Q: The target is a hydrolase from Actinomycetota, possibly a single domain of it: MGELPGAVLFDLDGTLLESEQLWMQSAVEVMNALGSVWSDEDQAKFIGGPLALAAEHMSQRVDKKTSAGDIAGKLLMAQEEQIRRCVLPWKPGALPLLREAADTNLPRALVTASWRRLVDVLVERINVDVGARAFTLEVAGDEVSNGKPDPEPYLKAAKALLVPPVQCLVVEDSPKGVQSAVSAGCHVVAVQDSSFTESAGVMVVESLEAQTLENLWLGVTT

The starting design is a 63-residue minibinder: SIERFRRILGVDNFDEMSNEERKEKAAELLMLALEAGDNKAASDIWDAFSEFLRRVEAERAAQ

Predicted structure:
């Protein structure tokens, strides 16, 4: 029984970054350029859902001959540019926790549904804020056959780090991500006001603020 | 490259298509991949499509 995990595996969206803000800005930008609007109500309906559904909805509301596929491509390009120029919207406590993992030279991975092209731009920006190499490796959404809630993304990360899943601490914010990590055999800290279920091997915290790797690990393993 | 984009579109008449027709086909393929949940294909299509668009814009700027 160690005081630290063998590795820490981080989700990105809603866990390290308030990235829904970036997607909102991208959606607004694309829709404004097409002579339409994207409201808070629109965002609430499509947040966390498939890009294709949002793009299809947007295509029905613009007056131009703009297909859903064209909009999906524009959204992805706008997101890439947002990442290049924004101030990263760190979740409270996320940056200090990631710095702690890097400072202790702990094996650490990013495990995200975001595609490799976006991950590469994000990691460049994250490294600047961390002041060092933030992750030992990344598992992107287009690099797995089965995304969350399938265990594959977390199993791939654990295998690539050469750390058994039982020694991995996963930090997640979503039900699908928590399911993925649990199914992989990892210990999970869920960062959210999850009222549905707290199950064996899953600890719920409201925020990463003031959390340490040791406190999280001891909390989830005892 | 243009050759990766040609392969992604997978049509016999690529050289006879206008750039607008190529864009429309790429957008169609992107949506099919997204709807199928095929993230690898969608990512590959988007990457090749965006590279093609960058080249077309660069050619216009150079004229």
């Amino acid at each position: 029984m160690g005081e630290l995990p063998g590795a820490v595996l981080f989700d990105l969206d809603g866990t390290l970054l308030e990235s829904e803000q970036l997607w909102m800005q991208s959606a607004v930008e694309v829709m404004n350029a097409l002579g339409s609007v994207w409201s808070d109500e629109d965002q609430a309906k499509f947040i966390g859902g498939p890009l294709a559904l949002a793009a299809e909805h947007m295509s029905q509301r613009v007056d131009k001959k703009t297909s859903a596929g064209d909009i999906a491509g524009k959204l992805l390009m706008a997101q890439e540019e947002q990442i290049r120029r924004c101030v990263l919207p760190w979740k409270p406590g996320a940056l200090p926790l990631l710095r702690e993992a890097a400072d202790t030279n702990l094996p650490r991975a990013l495990v995200t549904a975001s595609w490799r092209r976006l991950v590469d731009v994000l990691v460049e920006r994250i490294n600047v804020d961390v002041g060092a190499r933030a992750f030992t490796l990344e598992v992107a959404g287009d690099e797995v056959s089965n995304g969350k809630p399938d265990p594959e993304p977390y199993l791939k990360a654990a295998k690539a780090l050469l750390v058994p899943p039982v020694q991995c601490l996963v930090v997640e914010d979503s039900p699908k991500g928590v399911q993925s990590a649990v199914s992989a055999g990892c210990h999970v800290v869920a960062v959210q006001d999850s009222s549905f279920t707290e199950s064996a091997g899953v600890m719920v915290v409201e925020s990463l603020e003031a959390q340490t790797l040791e406190n999280l690990w001891l909390g989830v393993t005892t | 490259s243009i050759e990766r984009f040609r392969r992604i579109l997978g049509v016999d008449n690529f050289d006879e298509m206008s750039n607008e027709e190529r864009k429309e086909k790429a957008a169609e393929l992107l949506m099919l991949a997204l709807e199928a949940g095929d993230n690898k294909a969608a990512s590959d299509i988007w990457d090749a499509f965006s590279e093609f668009l960058r080249r077309v814009e660069a050619e216009r700027a150079a004229q």

Where do they meet?

A: The binder's second and third helices cover a target helix running from Ala68 to Met77, along with nearby Leu51, Trp115, Arg117 and Asp142. All structures and outcomes here are model predictions, not experimental findings.

Q: Binder Ser43 lies against target Trp115 and hydrogen-bonds to Asp142. What does S43N do?

A: Computed binding goes down sharply. Asn43 keeps the same contacts, and binder Asn39 gains one with target Trp115, so the contacts don't explain the loss.

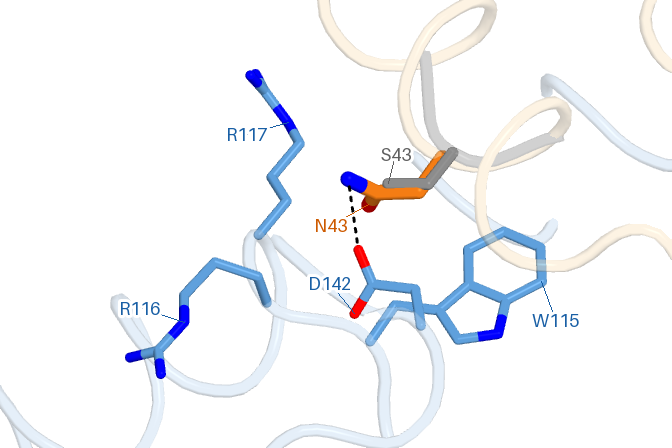
S43N, with the old side chain gray, the new one orange, and target residues including Trp115 and Asp142 blue. Only one of the repeated predictions is pictured each time, with dashes for its possible hydrogen bonds; the text goes by what most predictions agree on, which may be fewer bonds.

Q: Binder Leu53 has no steady contact with the target. How about L53E?

A: It is expected to enhance affinity, and this variant becomes the current lead. Glu53 only grazes target Met77, while binder Asn39 picks up target Trp115. Glutamate may suit an exposed position better than leucine.

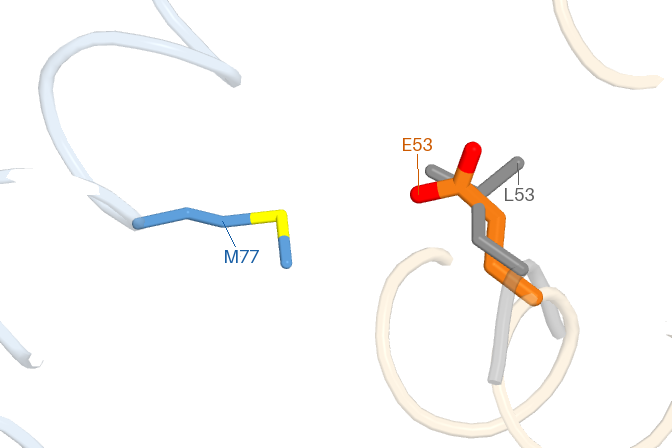
L53E beside target Met77.

Q: Binder Leu30 touches target Ala72, Glu35 sits near target Glu56, and Asn39 meets target Trp115 and Asp142. What about L30W, E35R and N39D together?

A: The variant ranks far lower, with no reliable binding arrangement. Tryptophan may crowd the target helix, or aspartate may repel target Asp142, but the edits can't be separated.

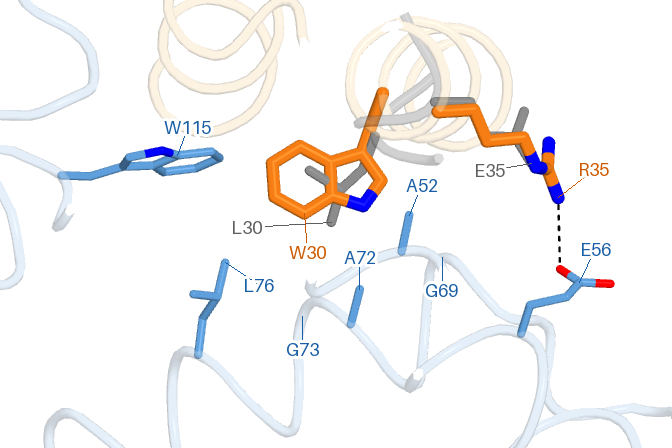
L30W and E35R near target Glu56 and Ala72.

Q: And S43D, W46F and D47S? Binder Ser43 hydrogen-bonds to target Asp142, Trp46 nestles among target Leu76, Met77, Trp115, Arg117 and Leu118, and binder Asp47 forms a salt bridge with that arginine.

A: They are predicted to weaken binding greatly, and the binder's placement becomes uncertain. Plausible causes include a negative charge beside target Asp142 and removal of the salt bridge.

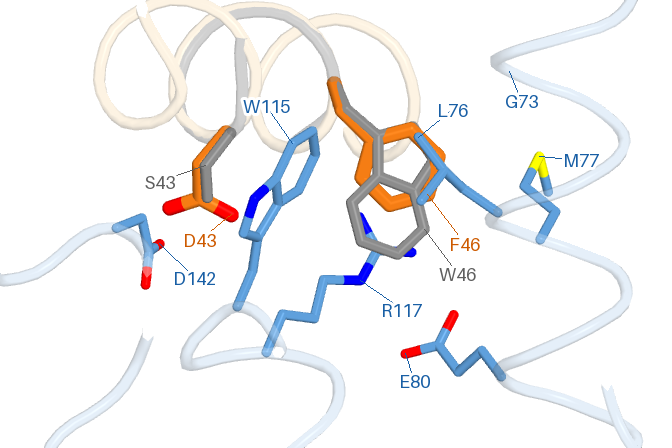
W46F and S43D, overlaid on the earlier design's pose, near target Trp115, Arg117 and Asp142.

Q: Suppose W46F, in that same pocket, comes with A41L and E53G. Binder Ala41 has no steady target partner, and Glu53 just brushes target Met77.

A: That is expected to hurt badly. Phe46 keeps most of the pocket, trading target Leu118 for Gly73. Neither Leu41 nor Gly53 holds a target contact, and binder Asn39 leaves target Trp115. Glycine may destabilize the helix, or leucine may disturb the binder's own packing.

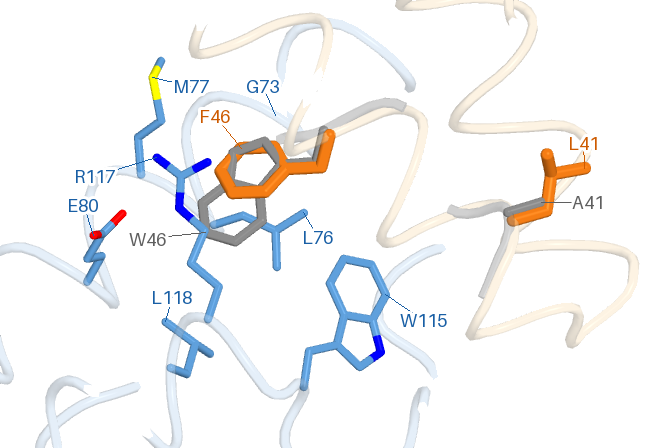
W46F and A41L, with target Leu76, Met77 and Trp115.

Q: What of A27G, N39G and E53D? The old residues touch target Gly69, target Trp115 and Asp142, and, faintly, target Met77, respectively.

A: Computed binding goes down. Both glycines barely reach their partners, and Asp53 has no steady target contact. Thinner packing and more flexible helices could both contribute.

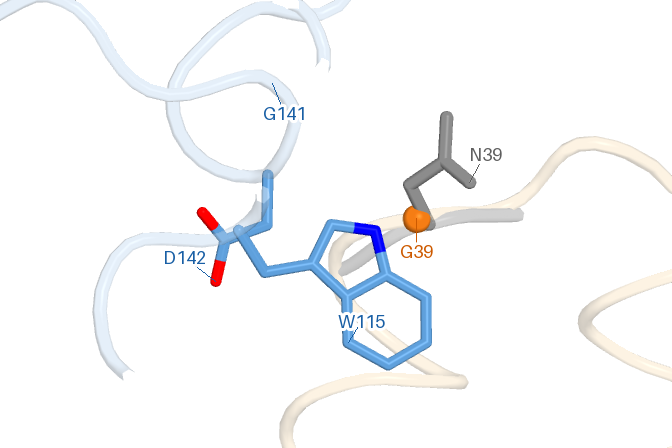
N39G near target Trp115, Gly141 and Asp142.

Q: Binder Asp47 and Ser50 hold target Arg117 by a salt bridge and a hydrogen bond. How do D47N and S50I fare, with N39M at the contact with target Trp115 and Asp142?

A: They are expected to reduce affinity. Met39 keeps both partners, but Asn47 hardly touches target Arg117 and Ile50 merely rests against it. The arginine probably prefers polar partners.

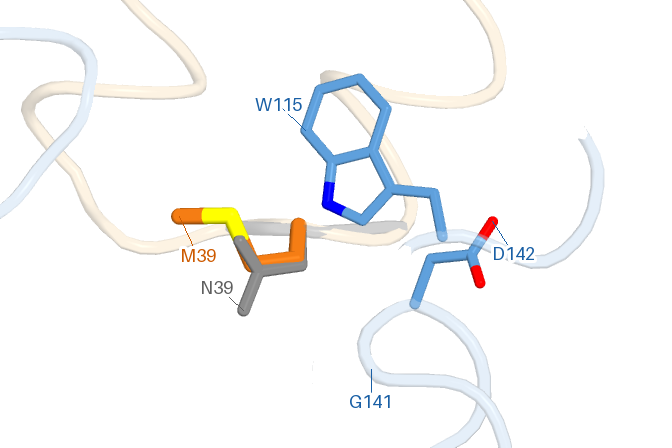
N39M beside target Trp115 and Asp142.

Q: Binder Arg54 sits near target Arg117, another positive charge. Does R54Q matter?

A: Predicted binding is essentially unchanged, so the current lead keeps Arg54. Gln54 makes no lasting target contact, suggesting that the repulsion costs little.

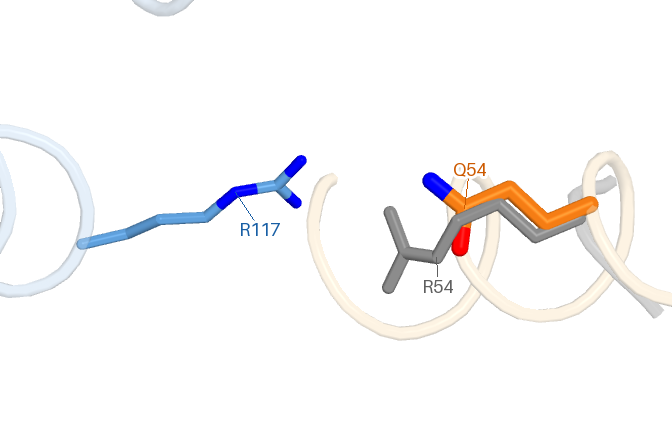
R54Q with target Arg117.

Q: What about N39M, K40S and W46V? Binder Asn39 meets target Trp115 and Asp142, binder Lys40 skims that aspartate, and Trp46 fills the pocket by target Leu76 and Met77.

A: This variant ranks much lower and finds no dependable position on the target. Valine may be too small for the pocket, though its effect isn't isolated.

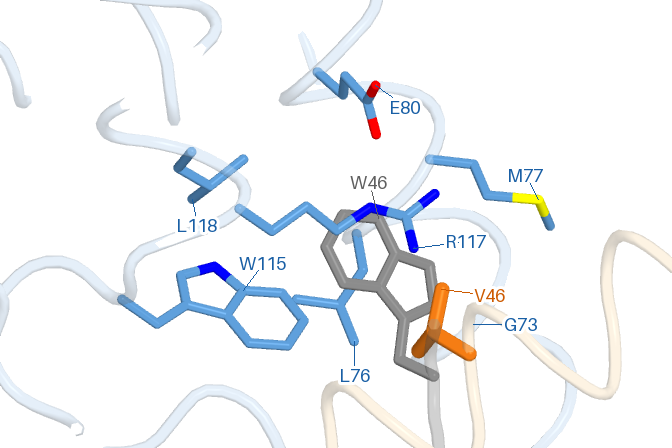
W46V among target Leu76, Met77, Trp115 and Arg117.

Q: And S43W alone, replacing the serine against target Trp115 and Asp142?

A: A large loss of affinity is predicted, with no well-defined complex. Since asparagine also fares poorly, this spot probably needs a small side chain.

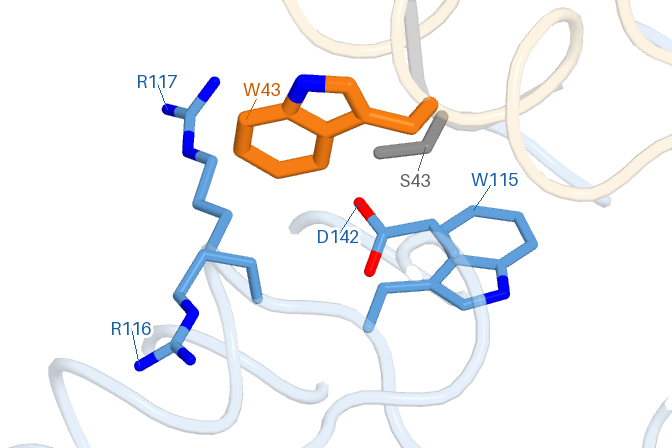
S43W beside target Trp115 and Asp142.

Q: Binder Met31 touches target Ala52, Glu56, Ala68 and Gly69. Binder Trp46 occupies its pocket, and Phe49 has no steady target contact. What do M31Q, W46F and F49Y do?

A: Together they are predicted to strengthen binding, and all three join L53E in the current lead. Gln31 hydrogen-bonds to the backbone of target Gly69, and Phe46 sits in the pocket. Tyr49 hydrogen-bonds to target Asp70, both side chain and backbone, and lies against target Gly73 and Met77.

Salt bridges also appear from binder Lys23 to target Asp70 and from binder Glu53 to target Lys74. Binder Ser50 gains target Met77, while binder Asn39 loses target Trp115. The added polar network may explain the gain, but no single edit can take the credit.

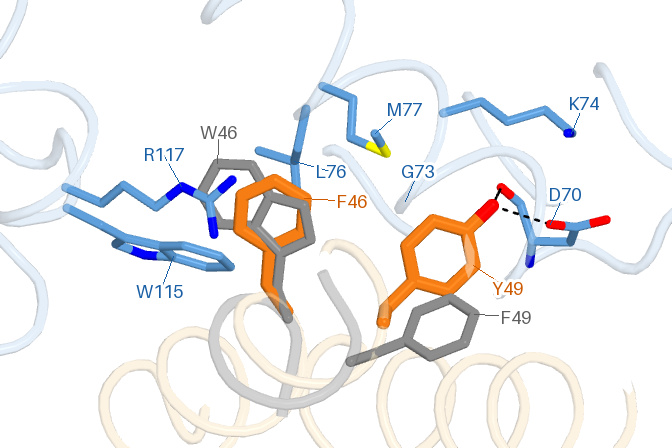
W46F and F49Y with target Asp70, Gly73, Met77 and Trp115.

Q: Binder Phe46 now contacts target Gly73, Leu76, Met77, Trp115 and Arg117. What happens with F46D?

A: Computed binding drops steeply, and the binder has no clear placement. A short, charged side chain likely suits this largely hydrophobic pocket poorly, even with an arginine nearby.

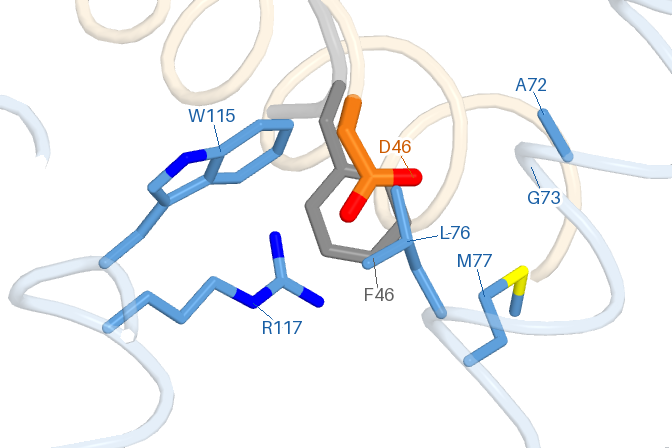
F46D, overlaid on the earlier design's pose, among target Leu76, Met77 and Trp115.

Q: Binder Ala27 rests on target Gly69 and Asp70. How does A27L compare?

A: It ranks far lower. Leu27 keeps both partners, but target Asp70 loses its salt bridge to binder Lys23 and its backbone hydrogen bond to binder Tyr49. Binder Phe46 also loses target Trp115. The extra bulk may wedge the surfaces apart.

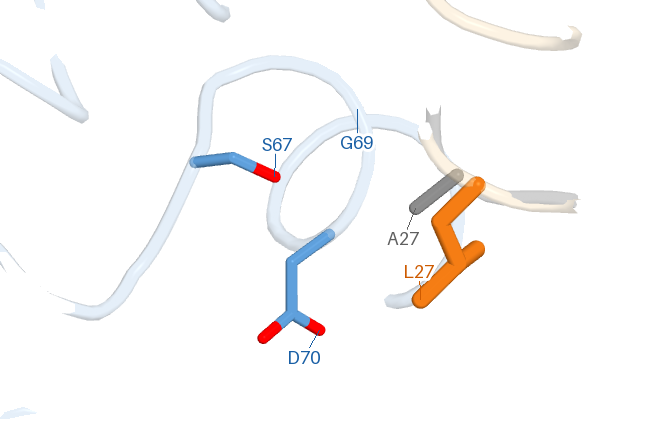
A27L near target Ser67, Gly69 and Asp70.

Q: What about L30E, where the leucine covers target Ala72?

A: It is expected to hurt severely, and no trustworthy arrangement emerges. Burying a charge in a nonpolar contact is the likely cost.

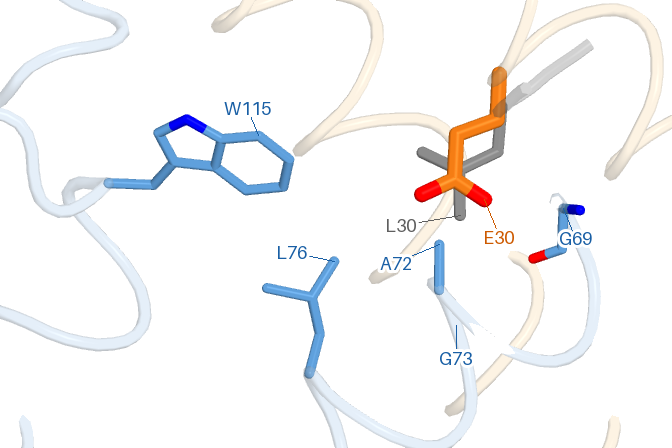
L30E, overlaid on the earlier design's pose, near target Ala72 and Leu76.

Q: And A27S, Q31T and Y49Q? Binder Ala27 touches target Gly69 and Asp70, to which binder Gln31 and Tyr49 respectively hydrogen-bond.

A: The combination is predicted to weaken binding substantially. Ser27 retains target Asp70 and Thr31 keeps the backbone hydrogen bond, but Gln49 has no steady partner. Binder Lys23, Leu30 and Leu34 lose target Asp70, Ala72 and Leu51, respectively. The edits seem to loosen this whole side of the interface.

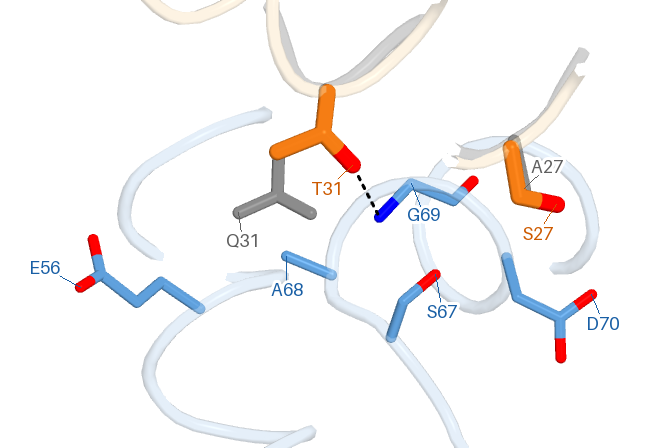
Q31T and A27S near target Ala68, Gly69 and Asp70.

Q: Binder Leu34 sits against target Leu51 and Trp115. What does L34W do?

A: Expected affinity falls a long way, leaving the binder's position unresolved. Tryptophan is probably too large for the space.

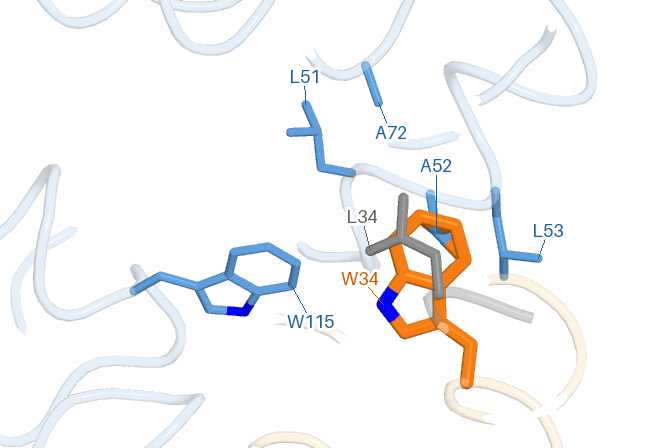
L34W beside target Leu51 and Trp115.

Q: Which design is best overall?

A: The one carrying M31Q, W46F, F49Y and L53E, which ranks far above the start and has a confidently predicted interface: SIERFRRILGVDNFDEMSNEERKEKAAELLQLALEAGDNKAASDIFDAYSEFERRVEAERAAQ

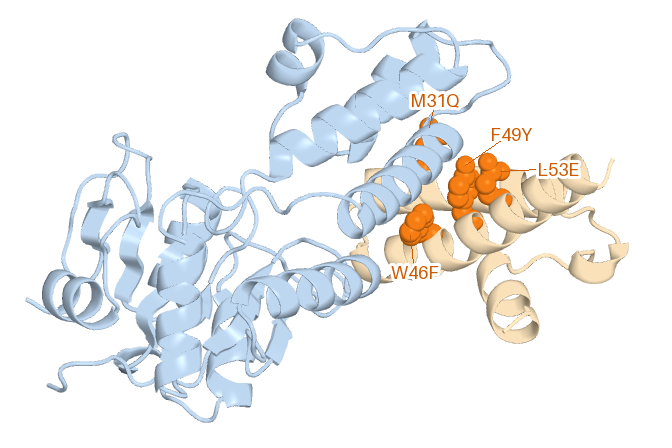
The final complex, with the target pale blue, the binder pale orange and the side chains that differ from the start as orange spheres.

Q: So what does this target want from a binder?

A: The predictions favor a hydrophobic center, with an aromatic ring at binder position 46 against target Leu76, Met77 and Trp115, and leucines at binder positions 30 and 34. They favor small residues where the fit looks close, namely binder Ala27 and Ser43.

Around that center they favor polar partners: binder Gln31 for the backbone of target Gly69, binder Tyr49 and Lys23 for target Asp70, binder Glu53 for target Lys74, and binder Asp47 and Ser50 for target Arg117. Most of that support comes from grouped edits. They disfavor extra bulk at binder positions 27, 34 and 43, negative charge at 30 and 46 and, less certainly, glycine in the contacting helices.